Interviewer: The target is a C_GCAxxG_C_C family protein from Bacillota: MKKAVDFHREGYNCAESIIKSANEKFNLDIPVNLGSAFGGGMAVGSTCGAITAAAVVLGYLKGRKDSSERNEARAPMKEIMKAVKENYNTDNCLVLKRNGVSCDEIINFVDDLLNEVNK

The starting binder is an antibody Fv: VH: QVQLVQSGAEVKKPGSSVKVSCKASGYRFTLSRLSWVRQAPGQGLEYLGIIRTLSGTTNYNEKFKGRVTITADKSTSTAYMELSSLRSEDTAVYYCARLGYDSPSDPYGEDVWGQGTMVTVSS VL: DVVMTQSPLSLPVTLGQPASISCRSSQSLTDLLGKTFLYWFQQRPGQSPRRLIYKASYRESGVPDRFSGSGSGTDFTLKISRVEAEDVGVYYCMQSLVLPLTFGQGTKLEIK

Modelled complex:
């Protein structure tokens, strides 16, 4: 089974890579192109694409289809955001890069986080 | 209640190794990092290293490079710090700590210290 | 490595009077988004350290409001408006912007 970094090495961006990994390991069918615009911190060095892709995955797994339902994706997403900040000080693409955090490192970390919060 | 409970005091001879454990409870062990800090008698705080318990990645103070190994066991929520080739100047209290990033009201923001483990290195 | 320099290293204070501890870093502790990674710890005699201030100026839960932190960039200050007997101990600043984490030398506060 390929890991997210393997897809990244095939030329998928960070977000696409997380989605492809999630589809395989969780047996999902999320359209990979939903990740395309999140690359490069949404093209402007904002929130890391691996993290925004985690939000896409959680929305698919635990989101709601109607505003009257409980949004079960919020709690695990909060855990991801706090864990990223606790471990790396920031969720920002440019700051991570400036601090020497490689794309592969953050991709691997977020991929593991998805496993932990989905338990 | 978040707690870090460390193993008991140790007396070691120069040239030997010591391994201190740090058992975490009251939070999801894998979602934060743990730091190891020591304090020689009458001296200040000195960083040894950190582990991201989810991934197992570490950072070590270069002063101790090659002598410090930090590991984590997810199944028991326990981190370990091993210091090898002990010298008399390694006599210190060793702390594990979850050094929170942000507000203490956030899930991993609370600053939590173990009780400390006295390691005495003498011939 | 980021060098953290505290002053004074010894601080005798009259009970009820203010105290001020300085911490200077060898580089800015503010990231590109304006967040500051400077923390203050108190270590009472015989105890583990505890955090007093996070992100330079935010008081930890349960810390009395006589403690305040200020500063930005490379210059930071911890102030105690009215020193009480329970404030005796050693105070450390720490930076967590970059690894390795580094501490100041400590400031020993005593009642004179």
């Amino acid at each position: 089974m390929k890991k997210a970094v393997d897809f990244h090495r095939e030329g998928y961006n960070c977000a696409e890579s997380i989605i492809k990994s999630a589809n395989e390991k969780f047996n999902l069918d999320i359209p990979v192109n939903l990740g395309s615009a999140f690359g490069g911190g949404m093209a402007v060095g904002s929130t890391c694409g691996a993290i925004t892709a985690a939000a896409v995955v959680l929305g698919y797994l635990k989101g709601r289809k109607d505003s009257s339902e409980r949004n079960e994706a919020r709690a695990p997403m909060k855990e991801i955001m706090k864990a990223v900040k606790e471990n790396y000080n920031t969720d920002n693409c440019l700051v991570l890069k400036r601090n020497g955090v490689s794309c592969d490192e953050i991709i691997n970390f977020v991929d593991d986080l998805l496993n932990e919060v989905n338990k | 209640q978040v707690q870090l409970v460390q193993s008991g005091a140790e007396v070691k001879k120069p040239g030997s190794s010591v391994k201190v454990s740090c058992k975490a409870s009251g939070y999801r062990f894998t979602l934060s990092r743990l730091s190891w800090v020591r304090q020689a008698p009458g001296q200040g705080l000195e960083y040894l290293g950190i582990i991201r318990t989810l991934s197992g990645t570490t950072n070590y103070n270069e002063k101790f490079k090659g002598r410090v190994t930090i590991t984590a066991d997810k199944s028991t929520s326990t981190a370990y710090m091993e210091l090898s080739s002990l010298r008399s100047e390694d006599t210190a209290v060793y702390y594990c700590a979850r050094l929170g990033y942000d507000s203490p009201s956030d899930p991993y923001g609370e600053d939590v210290w173990g009780q400390g483990t006295m390691v005495t290195v003498s011939s | 490595d980021v060098v953290m320099t505290q002053s004074p290293l010894s601080l005798p204070v009259t009970l009820g009077q203010p105290a001020s501890i300085s911490c200077r870093s060898s580089q800015s502790l503010t990231d590109l988004l304006g967040k500051t990674f400077l923390y203050w710890f108190q270590q009472r005699p015989g105890q583990s350290p505890r955090r007093l201030i996070y992100k330079a100026s935010y008081r930890e839960s349960g810390v009395p409001d006589r403690f305040s932190g200020s500063g930005s960039g490379t210059d930071f200050t911890l102030k105690i408006s009215r020193v009480e007997a329970e404030d005796v101990g050693v105070y450390y600043c720490m930076q967590s912007l970059v690894l390795p984490l580094t501490f100041g030398q400590g400031t020993k506060l005593e009642i004179k």

Where do they meet?

Designer: On a mostly helical surface. All structures and binding effects here are computed, not measured. H: and L: mark the binder's heavy and light chains, target residues have no prefix, and numbering is sequential along each chain.

CDR-H1 and CDR-H3 surround E86 and N87, while CDR-H2 reaches the hydrophobic F109 and L113 amid acidic residues. The light chain covers N89, N92, V95 and R98. This design is our first reference.

Interviewer: Does H:R33L with H:L99N undermine what the reference does well?

Designer: Yes, predicted binding is far worse. H:R33 in CDR-H1 lies against N87 and hydrogen-bonds to the E86 and N87 backbone, while H:L99 in CDR-H3 only grazes E86. The variant has no reliable pose. Leucine's side chain cannot make those bonds, but either mutation could be responsible.

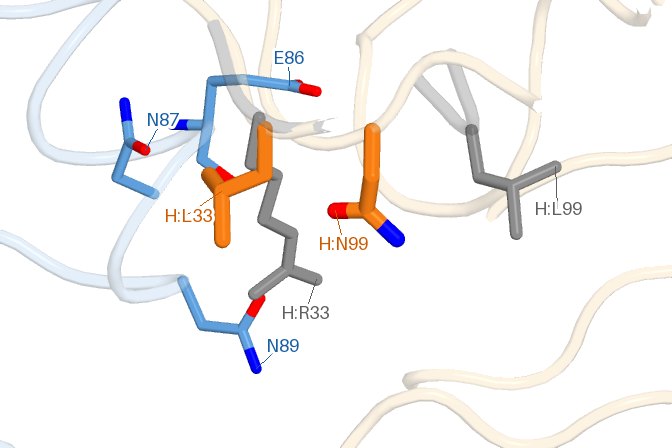
H:R33L and H:L99N overlaid on the reference pose near E86, N87 and N89, with old side chains gray, new ones orange and target residues blue. Only one of the repeated predictions is pictured each time, with dashes for its possible hydrogen bonds; only those that persist from model to model count as bonds in the text.

Interviewer: Does H:R52Q retain, exceed or fall short of the reference's binding?

Designer: It falls short in the prediction. H:R52 in CDR-H2 rests against N87 and Y88, hydrogen-bonds to the N87 backbone and forms a salt bridge with E105. Shorter, polar glutamine may cover that surface poorly, though its placement is uncertain.

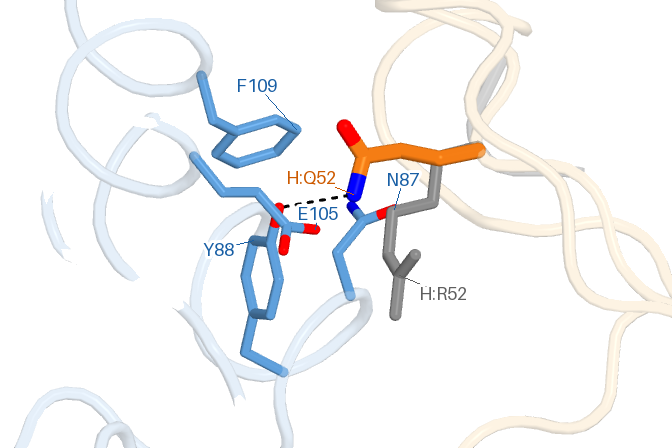
H:R52Q beside N87, Y88, E105 and F109.

Interviewer: Is the antibody a worse binder after L:L33R?

Designer: Yes, it is predicted to bind far worse. L:L33 in CDR-L1 sits against N92 and V95. No dependable pose emerges for arginine, but a long, charged side chain plausibly suits the valine's nonpolar surface badly.

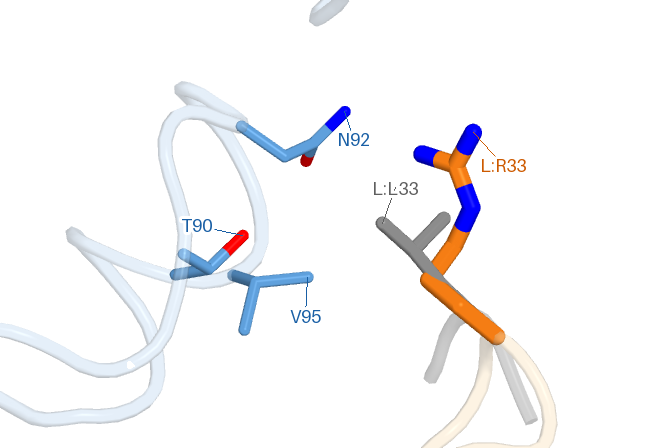
L:L33R near T90, N92 and V95.

Interviewer: Would you keep the H:L54F variant or drop it?

Designer: Drop it; predicted binding suffers greatly. H:L54 in CDR-H2 nestles among F109, D112, L113 and E116. Phenylalanine is also hydrophobic, so I suspect its larger, rigid ring fits poorly, although the variant cannot be placed confidently.

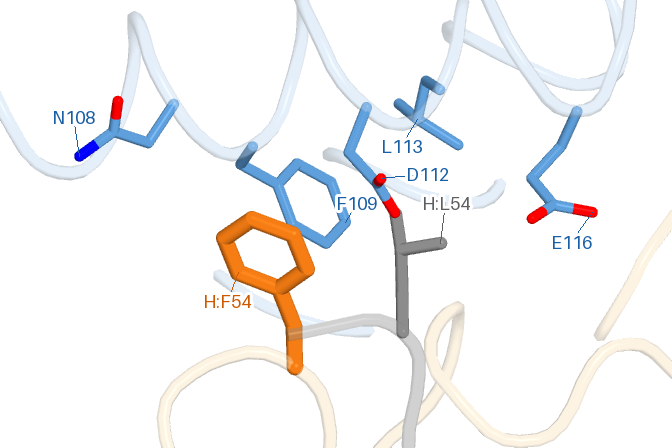
H:L54F among N108, F109, D112, L113 and E116.

Interviewer: Does L:F37M with L:S96T undermine the reference?

Designer: Yes, computed binding drops sharply. Both original residues meet N89: L:F37 in CDR-L1 through packing, and L:S96 in CDR-L3 through a backbone hydrogen bond. Losing the flat ring or adding a branch might disturb that fit, but the new pose is uncertain and the effects cannot be separated.

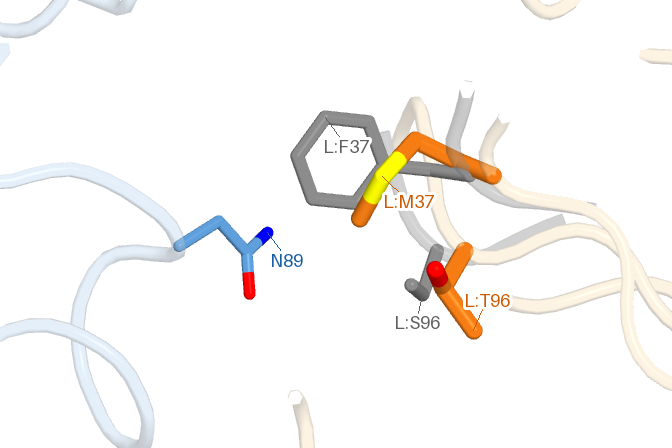
L:F37M and L:S96T around N89.

Interviewer: Does H:Y108D match the reference's binding, exceed it or fall short?

Designer: It exceeds it in the prediction and becomes the reference. The CDR-H3 tyrosine leans on E86, whereas aspartate hardly reaches it. H:L31 also loses its E79 contact, and H:R33 its bond to the E86 backbone. These losses don't explain the gain.

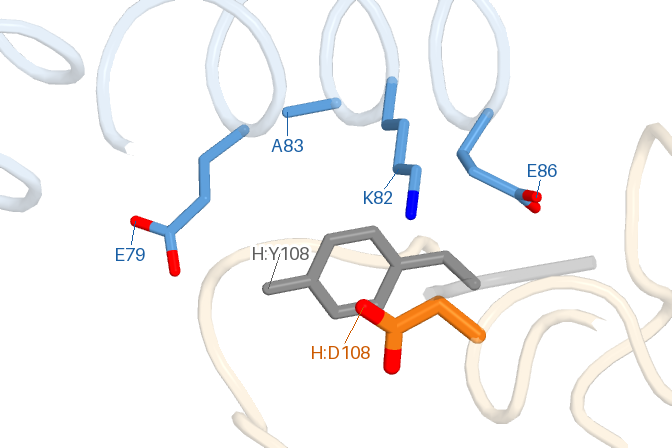
H:Y108D with E79, K82, A83 and E86.

Interviewer: On that background, is binding worse after H:R52I?

Designer: No, it is predicted to be about the same, so the reference keeps arginine. Isoleucine gives up the salt bridge and hydrogen bond but still touches N87 and Y88 and adds F109, while the H:R33 backbone gains a bond to N87. Nonpolar packing may compensate here in a way that glutamine cannot.

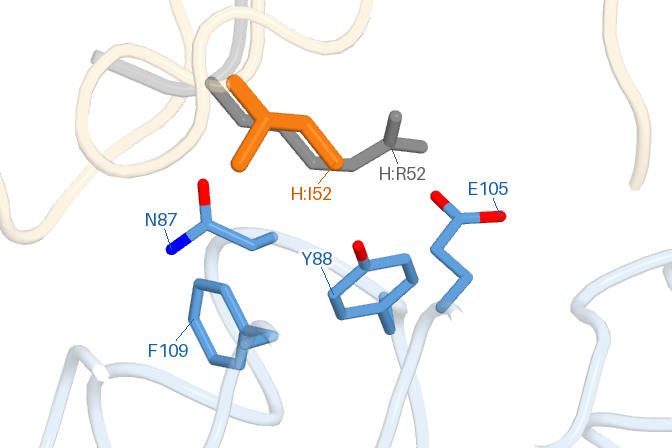
H:R52I beside N87, Y88, E105 and F109.

Interviewer: Would you keep or drop H:L31I with H:L99K?

Designer: Drop it; modelled binding is far weaker. H:L31 in CDR-H1 touches A83 and bonds to N87 through its backbone, and H:L99 brushes E86. Lysine near a glutamate sounds attractive, yet no trustworthy pose results. Either its charge or isoleucine's branching near the backbone could be hard to accommodate.

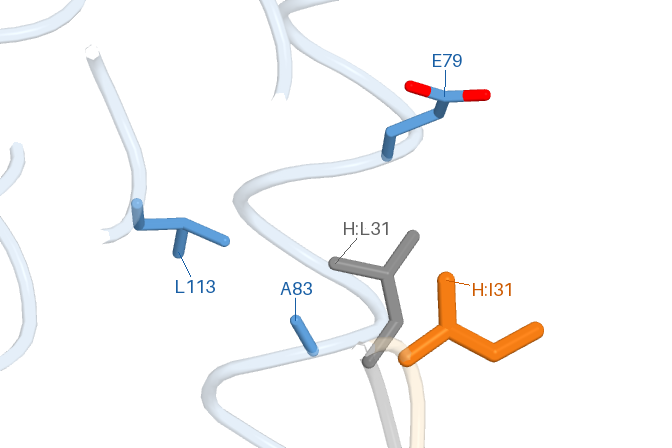
H:L31I overlaid on the reference pose near E79, A83 and L113.

Interviewer: Does H:G100E undermine the reference?

Designer: Yes, predicted binding is weaker. This CDR-H3 glycine skims E86, and glutamate only skims E86 and N89. Elsewhere H:L31 regains E79, H:S32 bonds to E86 and the H:R33 backbone bonds to N87. Added bulk or negative charge beside E86 may outweigh those gains.

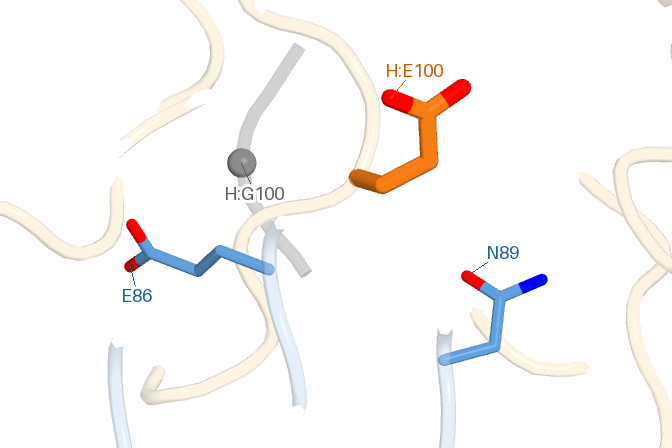
H:G100E near E86 and N89.

Interviewer: Does H:R33N retain, exceed or fall short of the reference's binding?

Designer: It is predicted to fall far short, with no reliable pose. Arginine lies along N87 and bonds to its backbone. Asparagine can donate hydrogen bonds too but, like the earlier leucine, is shorter and uncharged, which suggests that reach or charge matters.

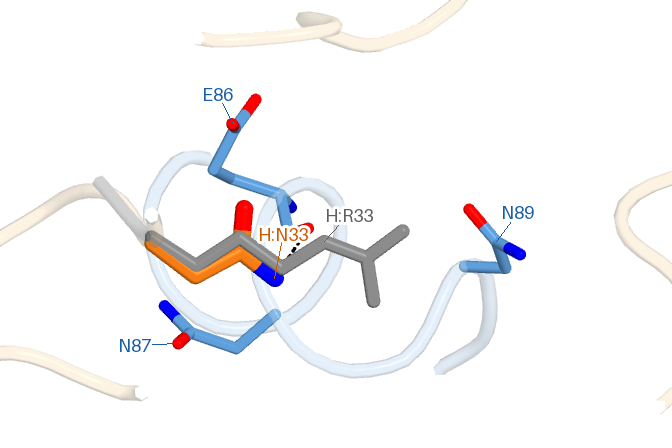
H:R33N near E86, N87 and N89.

Interviewer: Is the binder worse after H:Y101W with L:L33F?

Designer: Yes, it is expected to bind worse. H:Y101 in CDR-H3 spans K85, E86 and N89 and makes a backbone bond to E86; tryptophan keeps only the E86 packing. Phenylalanine holds N92 but loses V95, and neighbouring L:L32 loses V95 too. Either larger side chain may fit less closely.

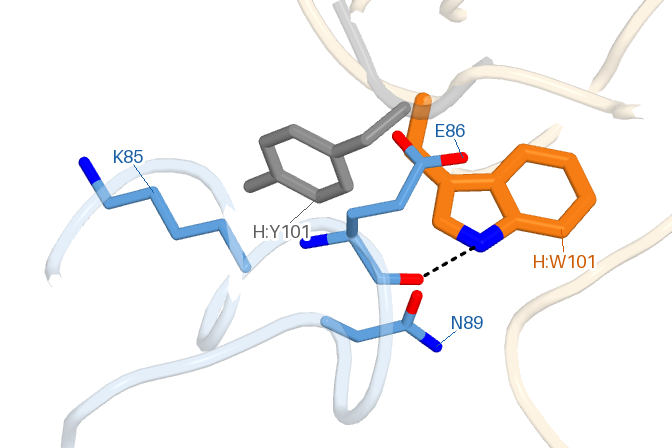
H:Y101W beside K85, E86 and N89.

Interviewer: Would you keep or drop H:T30V with H:D102K?

Designer: Keep it; predicted binding improves, making this the reference. In CDR-H1, valine preserves threonine's packing against E116 without the hydrogen bond. In CDR-H3, the aspartate grazes E86, while lysine makes no lasting target contact. E86 gains a hydrogen bond from H:S32 and a salt bridge with H:R98, although H:D106 loses its bridge to K82. Removing an acid near E86 may help, but neither mutation can be credited alone.

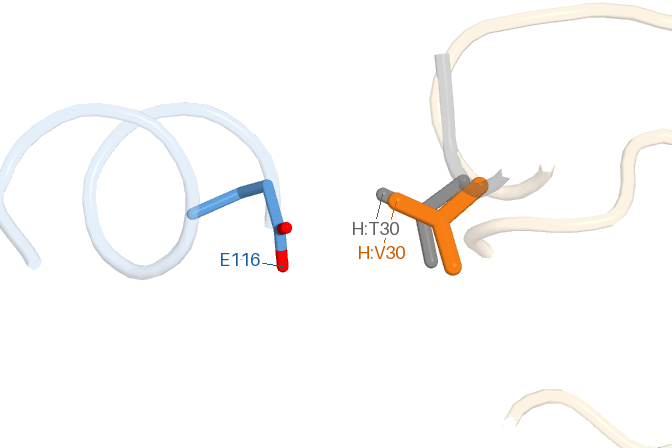
H:T30V beside E116.

Interviewer: Does H:G100L with L:L32W undermine this reference?

Designer: Yes, computed binding is far worse. Leucine presses on E86, which glycine scarcely meets, and the CDR-L1 tryptophan adds R98 to the existing L94 and V95 contacts. H:S32 now packs against E86 and H:R33 bonds to that residue's backbone, but E86 loses the H:S32 hydrogen bond and H:R98 salt bridge. Crowding an acid while removing its partners could be costly, though tryptophan may share the blame.

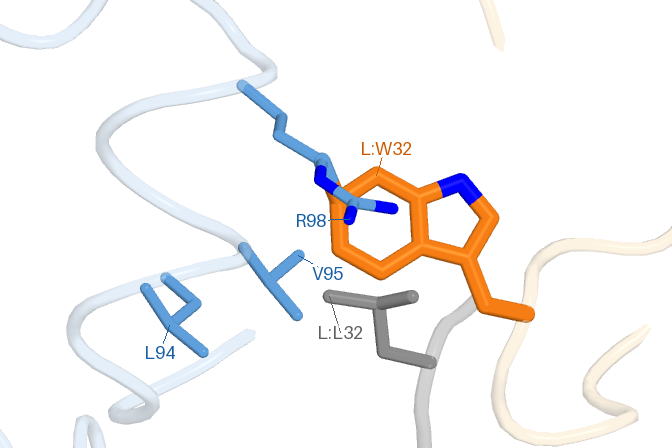
L:L32W near L94, V95 and R98.

Interviewer: Does H:S55R retain, exceed or fall short of the reference's binding?

Designer: It is predicted to exceed it and is carried forward. The CDR-H2 serine hardly reaches F109 and D112, whereas arginine lies against N108 and D112 and forms a salt bridge with D112. H:R28 gains packing against E79, while H:L31 loses A83, and H:S32 and the H:Y101 backbone lose their bonds to E86. Arginine's length and charge probably suit this acidic stretch.

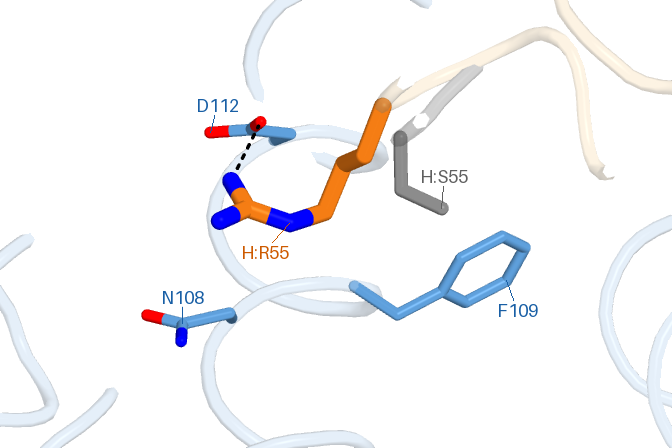
H:S55R beside N108, F109 and D112.

Interviewer: Which design is best overall?

Designer: The one carrying H:T30V, H:S55R, H:D102K and H:Y108D. It is predicted to bind far better than the start, with a confidently modelled interface.

Its sequence is: VH: QVQLVQSGAEVKKPGSSVKVSCKASGYRFVLSRLSWVRQAPGQGLEYLGIIRTLRGTTNYNEKFKGRVTITADKSTSTAYMELSSLRSEDTAVYYCARLGYKSPSDPDGEDVWGQGTMVTVSS VL: DVVMTQSPLSLPVTLGQPASISCRSSQSLTDLLGKTFLYWFQQRPGQSPRRLIYKASYRESGVPDRFSGSGSGTDFTLKISRVEAEDVGVYYCMQSLVLPLTFGQGTKLEIK

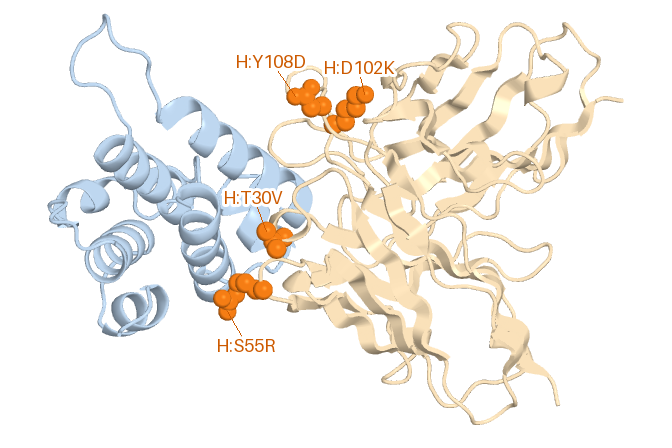
The whole final complex, with the target pale blue, the binder pale orange and side chains that differ from the start as orange spheres.

Interviewer: So what does this target want from a binder?

Designer: The predictions favor arginines facing its acids: H:R28 at E79 and E116, H:R55 at D112 and H:R98 at E86. They also favor H:R33 reaching the N87 backbone. At H:52, arginine or isoleucine serves, while glutamine fares worse, and at H:108 aspartate beats tyrosine for unclear reasons.

For packing, they favor leucine at H:54 against F109 and L113, and at L:33 against V95. Paired mutations give less direct support for H:V30, H:K102, H:L31, H:L99 and L:L32, and for H:Y101, L:F37 and L:S96 around N89.

They argue against shortening H:R33, putting a ring at H:54 or arginine at L:33, and replacing H:G100 with something large beside E86. Extra contact alone does not ensure better predicted binding.